The target is guanosine-3',5'-bis(diphosphate) 3'-pyrophosphohydrolase, with the sequence: MSKKQAKMTSVAYALAANAFDGVFDRGGRPYFEHCLEVCRKLGPKASDKLKQVAILHDYLEDVQGATRDDLIDMGFSPDVVESIVRLTKVHGKDYKDPDVYEEYLQGIEDNRMACLVKMCDFRHNSDLRRLKGVTEKDMKRSFKYQEGYYRLVNVANLWGWSSEQKEM

The starting binder is a 120-residue nanobody with the sequence: ELQLVESGGGLVQAGGSLTVSCAASGRTISDYPLGWSRQAPGKERELVAGIDDDGNAAYADTVKGRFTISRDNAKNTLYLQMNSLKPEDTAMYYCAATRKIGDEIYFVYWGQGTQVTVSG

The predicted pose of the binder on its target:
């Protein structure tokens, strides 16, 4: 493991924890635990780069003023930042539109780290046991997330992608 | 930007009632799930009541049957009616509003809190 990449993993943890301080899910848990759980679902052999993508997967979308150039300037490698960009929904687009959502998923499917991280994100978001009280809306969202998960599993299987592979 | 300000806290005797309010400004609350949390000294903040954008309410077991959450979208205000108050209800009460982070809705906006103290 590179010392540089281990350092950047620590930076990613600190960045996300600070940026999302005071944010809680509907089950009463801190949002930062979602970041940690997505990271944990990658498995114990996941590379530092893959962990960085997982920890920061919502950073560009949901931290006001955050840009890809900010992440580059902090020392994150271009491939990590590219994967985060692919995970980021564009403001002004309606992701309820099936064509918009399809384009989003296709962009993720073309990138190993984005695909593997999104699989874990879908799994965590689909877990209804984390909610205090489950509504019909919650069940429909969980079904959509499970469909997304298995779609990406099929892509990862097609290309032989796993979290144990190293980035170039 | 959404701002939340709580009011209506105070000192009340056990068995009494009190309503706390949360005035929202900057944006309308009509489309957002909202909630009330509380924090007693030395304890973790706990979610006590939530209300979704359709008006469906949920409560922590410790307050069920005694507390009622409600919203008035026209006044851009969230309420918590607290009845049969106990000394254990003594806490700083915070209102909260949500926004989407990633694919899910999270409580992101918090007020400064209003103190409720139950004596006796």
């Amino acid at each position: 493991m590179s010392k540089k990449q281990a350092k950047m993993t620590s930076v990613a943890y600190a960045l996300a924890a600070n940026a999302f301080d005071g944010v809680f899910d509907r089950g009463g848990r801190p949002y930062f635990e979602h970041c940690l759980e997505v990271c944990r679902k990658l498995g114990p052999k996941a590379s530092d780069k893959l962990k960085q993508v997982a920890i920061l997967h919502d950073y560009l979308e949901d931290v006001q003023g955050a840009t890809r150039d900010d992440l580059i300037d902090m020392g994150f490698s271009p491939d990590v930042v590219e994967s985060i960009v692919r995970l980021t929904k564009v403001h002004g687009k309606d992701y309820k539109d099936p064509d918009v959502y399809e384009e989003y998923l296709q962009g993720i499917e073309d990138n190993r780290m984005a695909c593997l991280v999104k699989m874990c994100d879908f799994r965590h978001n689909s877990d209804l046991r984390r909610l205090k009280g489950v509504t019909e809306k919650d069940m429909k969202r969980s079904f959509k997330y499970q469909e997304g998960y298995y779609r990406l599993v099929n892509v990862a299987n097609l290309w032989g992608w796993s979290s144990e592979q190293k980035e170039m | 930007e959404l701002q939340l300000v709580e009011s209506g806290g105070g000192l009340v005797q056990a068995g009494g009632s009190l309503t706390v309010s949360c005035a929202a400004s900057g944006r309308t609350i009509s489309d957002y799930p909202l909630g009330w949390s509380r924090q007693a000294p030395g304890k973790e903040r706990e979610l006590v009541a939530g209300i979704d954008d359709d008006g469906n309410a949920a409560y922590a077991d410790t307050v069920k049957g005694r507390f009622t959450i409600s919203r008035d979208n026209a006044k851009n205000t969230l309420y918590l009616q607290m009845n049969s108050l106990k000394p254990e209800d003594t806490a700083m009460y915070y209102c909260a509003a949500t926004r989407k982070i990633g694919d899910e809705i999270y409580f992101v906006y918090w007020g400064q809190g209003t103190q409720v103290t139950v004596s006796g």

The site combines a target loop spanning G22 to G28, nearby helical residues such as F20, Y31 and D62, and a set of basic side chains. The binder engages it mainly through CDR3, where E104 forms salt bridges with target R26, R130 and R141. In CDR2, D53 and D54 pair with target K137, while framework W110 rests on target F24. Numbering is sequential along each chain and follows no antibody scheme. All structures and outcomes are computed predictions, and none has been measured.

I101L, when placed in the starting sequence, shifts predicted binding very unfavorably. In CDR3, I101 sits against target F20, V23 and Y31, with D58 and D62 alongside. The mutant cannot be placed reliably on the target. Leucine has the same size and similar hydrophobicity but branches one carbon farther from the backbone, so the position appears sensitive to shape. The starting design remains the parent sequence, the best so far and the basis for the next mutant.

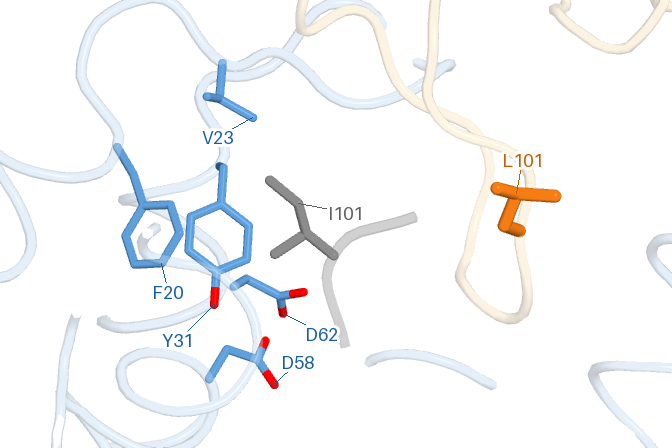
I101L is overlaid on the parent pose, with the old side chain gray, the new one orange, and target F20, V23, Y31, D58 and D62 blue. Only one of the repeated predictions is pictured each time, with dashes for its possible hydrogen bonds; some don't hold up in repeat predictions, and the text doesn't count them.

The D103G mutant is predicted to bind the target far worse. D103 in CDR3 forms salt bridges with target K89 and K118, lies against Y145 and hydrogen bonds to it through the backbone. With glycine, no dependable binding mode emerges. Loss of the charge pairing, perhaps with added loop flexibility, seems to outweigh any relief from the like charge of nearby target D121.

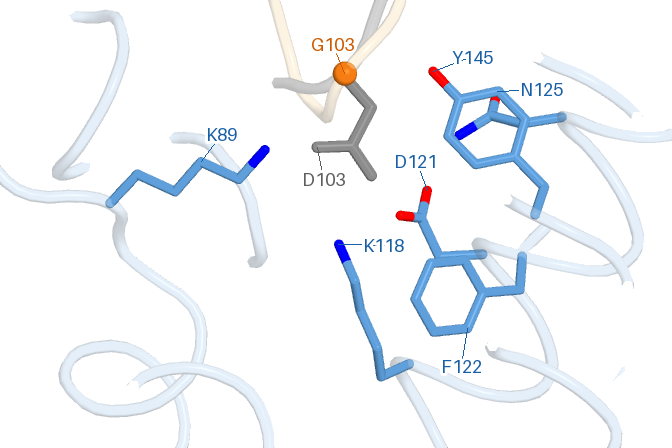
D103G is shown with target K89, K118, D121 and Y145.

For Y106L, the computed consequence is that binding worsens greatly. The ring of CDR3 residue Y106 lies across target V23, F24, D25 and Y31, whereas the mutant's position on the target is uncertain. Leucine is hydrophobic, but it may lack the reach and flat face needed to cover this patch.

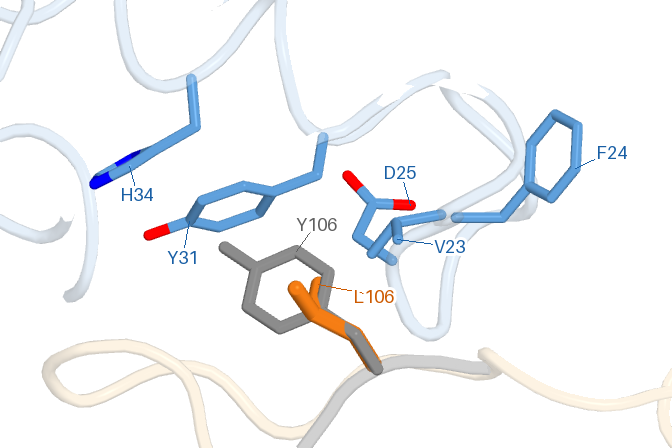
Y106L is shown beside target V23, F24, D25, Y31 and H34.

Relative to the parent sequence, D103M with Y106R makes the nanobody a far poorer binder in the prediction. Methionine cannot keep the salt bridges to target K89 and K118, and arginine puts a flexible, charged chain where a ring meets target V23 and Y31. No well-defined complex results. Either mutation could be harmful, and this mutant does not separate them.

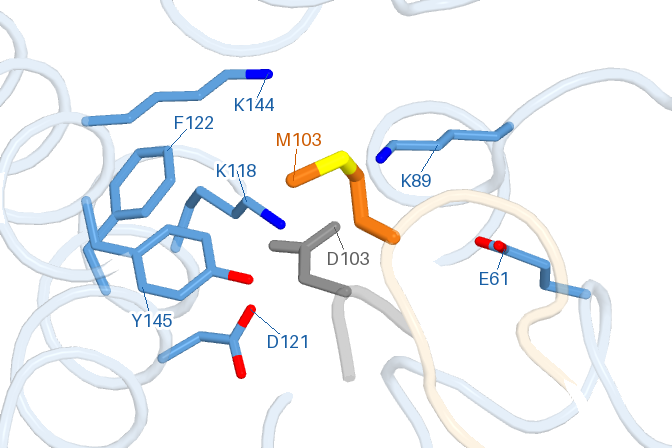
D103M is overlaid on the parent pose near target K89, K118, D121 and Y145.

For V108A, the predicted verdict on binding is favorable. V108, late in CDR3, presses against target V23, while the smaller alanine only grazes G22 and V23. Reduced contact does not by itself explain a gain, although a shorter side chain might let neighboring residues settle more easily against the target loop. V108A is carried into the parent sequence.

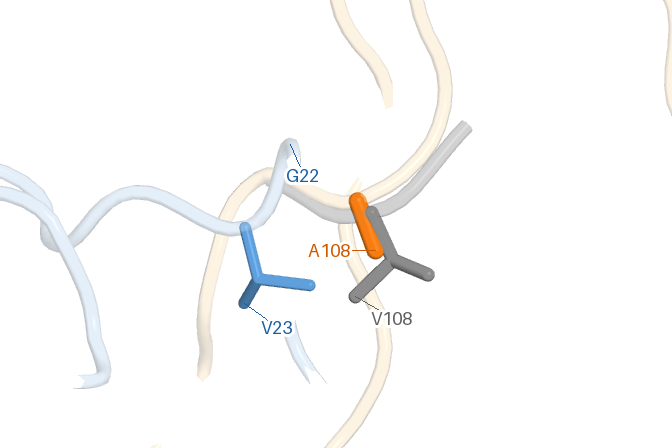
V108A is shown next to target G22 and V23.

F107V probably brings a large loss in affinity, as modelled. In the parent, CDR3 residue F107 shares a backbone-to-backbone hydrogen bond with target F24 and leans on R26. Valine could in principle keep the hydrogen bond, yet the mutant has no reliable placement. This suggests that the aromatic side chain helps hold this stretch against the target.

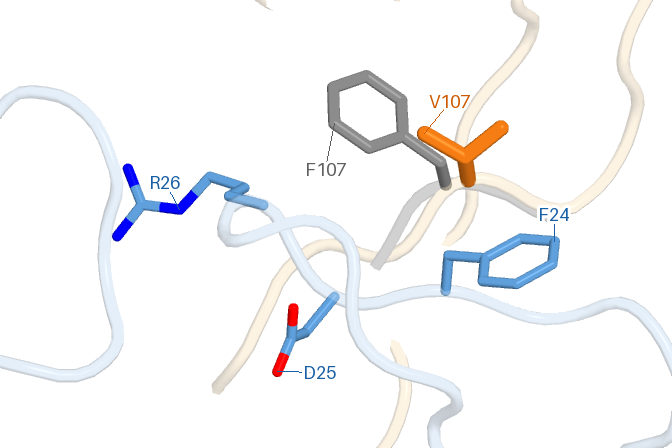
F107V is shown with target F24, D25 and R26.

I105D, when introduced into the parent sequence, shifts predicted binding favorably. I105 in CDR3 has no consistent contact with the target, and the aspartate only brushes target R26. Elsewhere, a close approach between the positive charges of binder K100 and target K89 disappears. That relief may contribute, as may an added negative charge near a basic surface, although no new salt bridge appears. I105D joins V108A in the parent sequence.

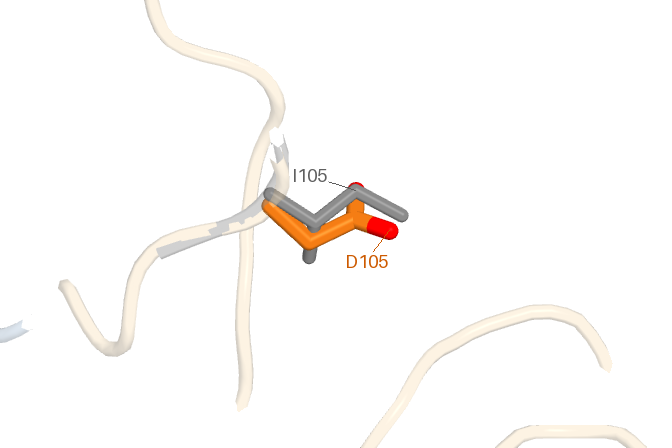
I105D is shown with no target residue close enough to be drawn.

The T28S mutant is expected to bind the target about as well as the parent. Neither threonine nor serine at this CDR1 position makes a lasting contact with the target, consistent with the lost methyl group mattering little. The parent keeps T28.

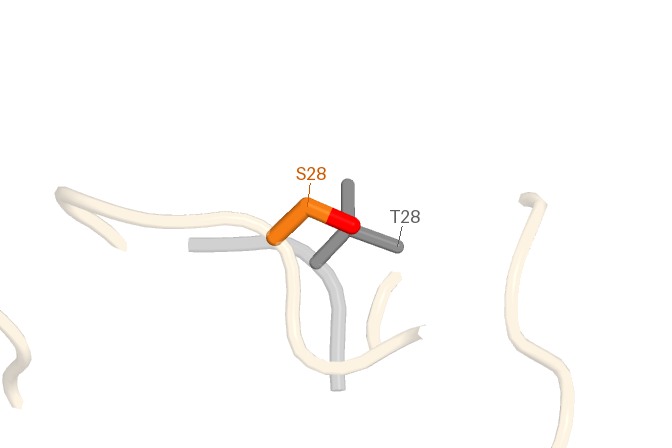
T28S is shown with no target residue in drawing range.

For G102S, the predicted consequence is that binding worsens greatly. G102 in CDR3 hydrogen bonds through its backbone to target D62, whereas the serine mutant settles into no clear position on the target. Glycine has no side chain and can adopt backbone angles that other residues disfavor, so serine may either crowd the site or distort the loop. The parent keeps G102.

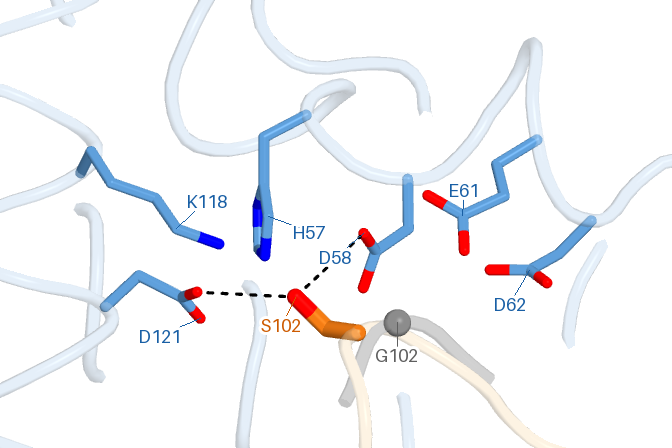
G102S is shown with target H57, D58, E61, D62, K118 and D121.

With N56Y, predicted binding holds. In CDR2, both asparagine and tyrosine lie against target T135, so the larger ring finds no new partner. The contact between binder F107 and target R26 is lost in this mutant without an evident net cost. The mutation is not carried forward.

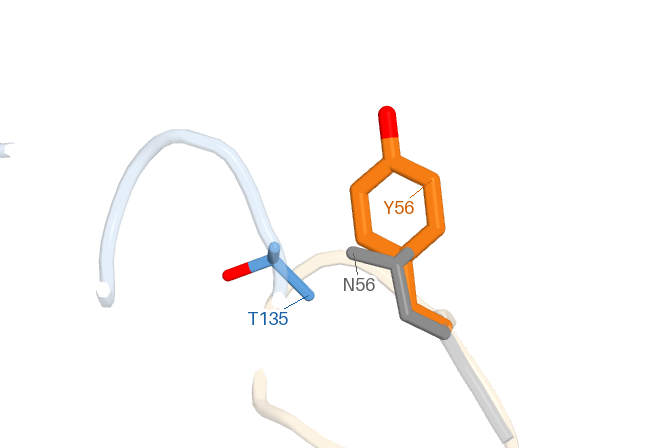
N56Y is shown beside target T135.

Compared with the parent sequence, P33V with F107Y gives a far poorer predicted binder. P33 in CDR1 has no stable target contact, and valine there only just reaches target R26. Y107 keeps the backbone hydrogen bond to target F24 and the contact with R26, but lacks the packing that F107 now has against D25. These modest differences do not account for so large a loss. Replacing a rigid proline could alter the loop conformation, but the mutations are not tested separately.

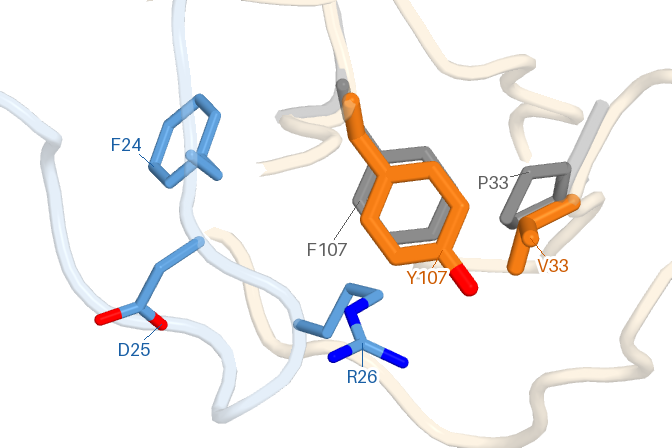
P33V and F107Y are shown with target F24, D25 and R26.

For D103E with Y106R, the computed verdict is strongly unfavorable. The parent's salt bridges to target K89 and K118 and its ring packing around target V23 and Y31 give way to a poorly defined complex. Glutamate preserves the charge at position 103, though on a longer chain. This and the earlier mutant containing Y106R fare badly, which fits a need for tyrosine there, but both also change D103, so the cause remains open.

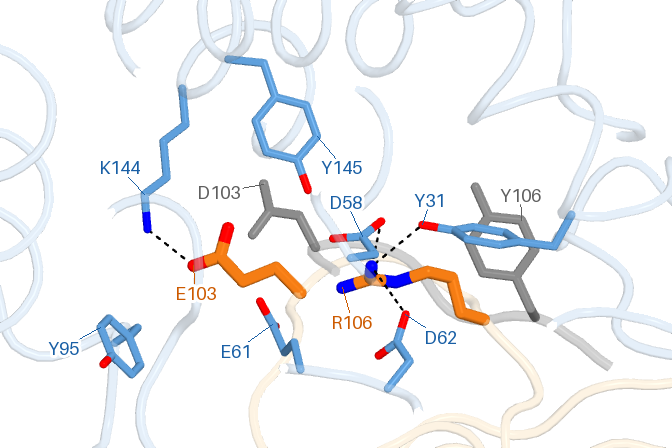
D103E and Y106R are shown with target Y31, D58, E61, D62, Y95, K144 and Y145.

D54L with R99F is predicted to cause a large loss in affinity. D54 in CDR2 forms a salt bridge with target K137, and R99 in CDR3 hydrogen bonds to the backbone of target D62. Neither hydrophobic replacement can make those side-chain interactions, and the mutant finds no convincing position on the target. The loss could arise at either site or both.

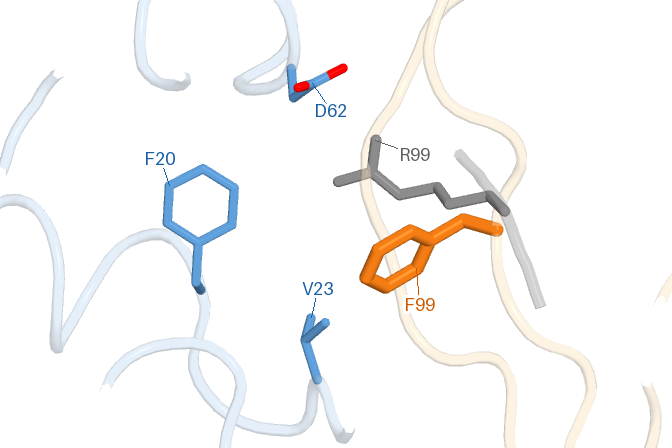
R99F is overlaid on the parent pose near target F20, V23 and D62.

Y106W, when placed in the parent sequence, moves modelled binding sharply in the unfavorable direction. Tryptophan retains the contacts with target V23, F24, D25 and Y31 and also reaches H34, so the contacts alone do not explain the result. Together with Y106L, it suggests that the patch suits the particular size and shape of tyrosine, or perhaps its hydroxyl group.

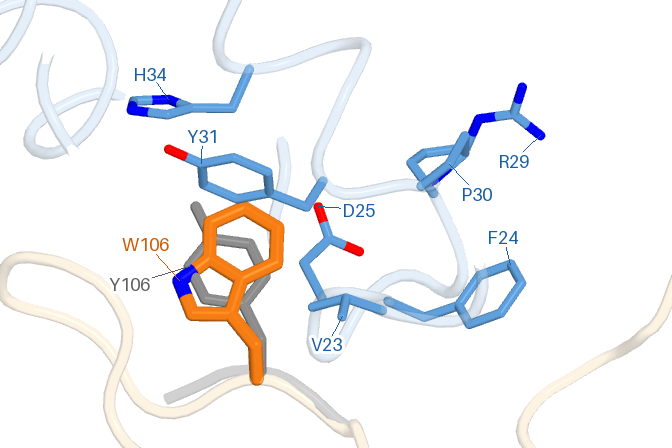
Y106W is shown with target V23, F24, D25, Y31 and H34.

The I101K mutant binds the target far worse in the prediction. It exchanges the isoleucine nestled against target F20, V23 and Y31 for a long, charged chain, and its binding mode is unresolved. Target D58 and D62 might seem to invite a lysine, but no benefit appears. As with I101L, the likely requirement is a closely fitting nonpolar shape.

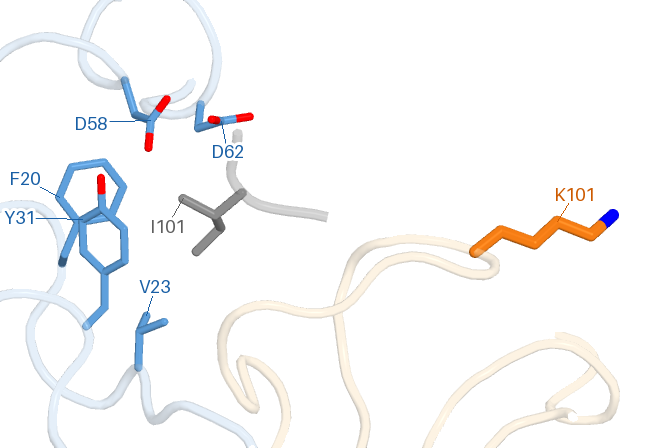
I101K is overlaid on the parent pose among target F20, V23, Y31, D58 and D62.

With A58S and F107Y together, predicted binding improves. A58 in CDR2 makes only glancing contact with target K132 and G133, whereas serine packs against K132 and hydrogen bonds to its backbone. Y107 keeps the backbone hydrogen bond to target F24 and the contacts with D25 and R26, and adds packing against F24. Both changes are plausible contributors, and neither can be credited alone. Tyrosine is evidently acceptable at position 107 in this context, which suggests that the earlier loss involves P33V or that particular pairing. Both mutations enter the parent sequence.

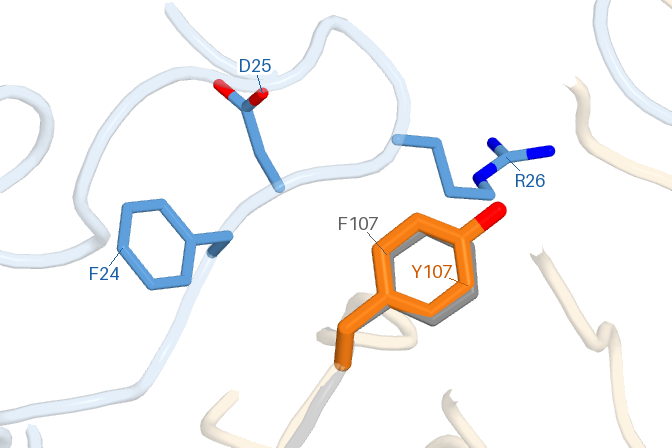
F107Y is shown beside target F24, D25 and R26.

Relative to this parent sequence, P33D with S58G makes the nanobody a much poorer predicted binder. Glycine removes the serine side chain that engages target K132, while aspartate replaces a proline with no persistent target contact. The resulting complex is too uncertain to interpret. Both mutants that replace P33 fare badly, hinting at a structural role for the proline, although each carries a second mutation.

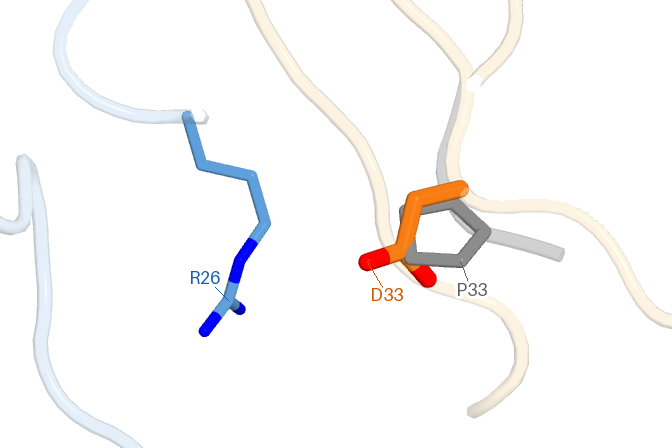
P33D is overlaid on the parent pose near target R26.

The best design in the series carries A58S, I105D, F107Y and V108A. It is predicted to bind far better than the starting design, and its interface is modelled with confidence.

Its sequence is: ELQLVESGGGLVQAGGSLTVSCAASGRTISDYPLGWSRQAPGKERELVAGIDDDGNASYADTVKGRFTISRDNAKNTLYLQMNSLKPEDTAMYYCAATRKIGDEDYYAYWGQGTQVTVSG

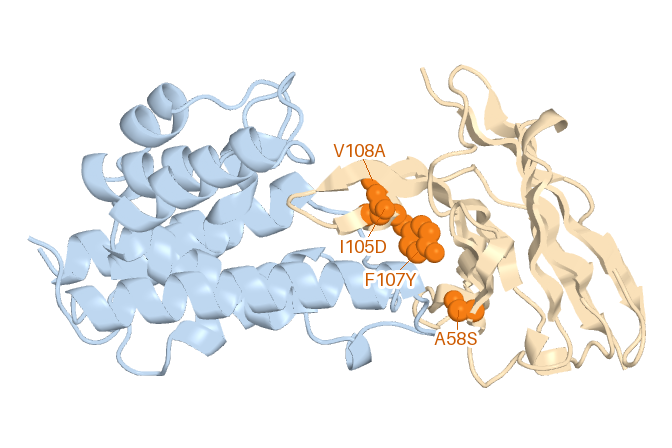
The final complex is shown with the target pale blue, the binder pale orange, and the side chains that differ from the start as orange spheres.

The predictions favor a binder whose CDR3 combines closely fitted packing with acidic side chains. Isoleucine at 101 suits the surface formed by target F20, V23 and Y31, and tyrosine at 106 covers V23 to D25. An aromatic residue at 107 lies along target F24 to R26 while its backbone bonds to F24. D103 pairs with target K89 and K118, and E104, which is not varied, pairs with R26 and R141. Glycine is favored at 102, alanine over valine at 108, and aspartate over isoleucine at 105.

Around this core, the modelled interface uses binder D53 and D54 against target K137, S58 at the backbone of K132, and R99 at the backbone of D62. Framework L47 and W110 rest on the target loop from G22 to G28. The predictions disfavor reshaping or charging position 101, adding a side chain at 102, removing the acid at 103, substituting leucine or tryptophan at 106, and shrinking 107 to valine. On the weaker evidence of paired mutations, they also favor leaving P33, D54 and R99 in place.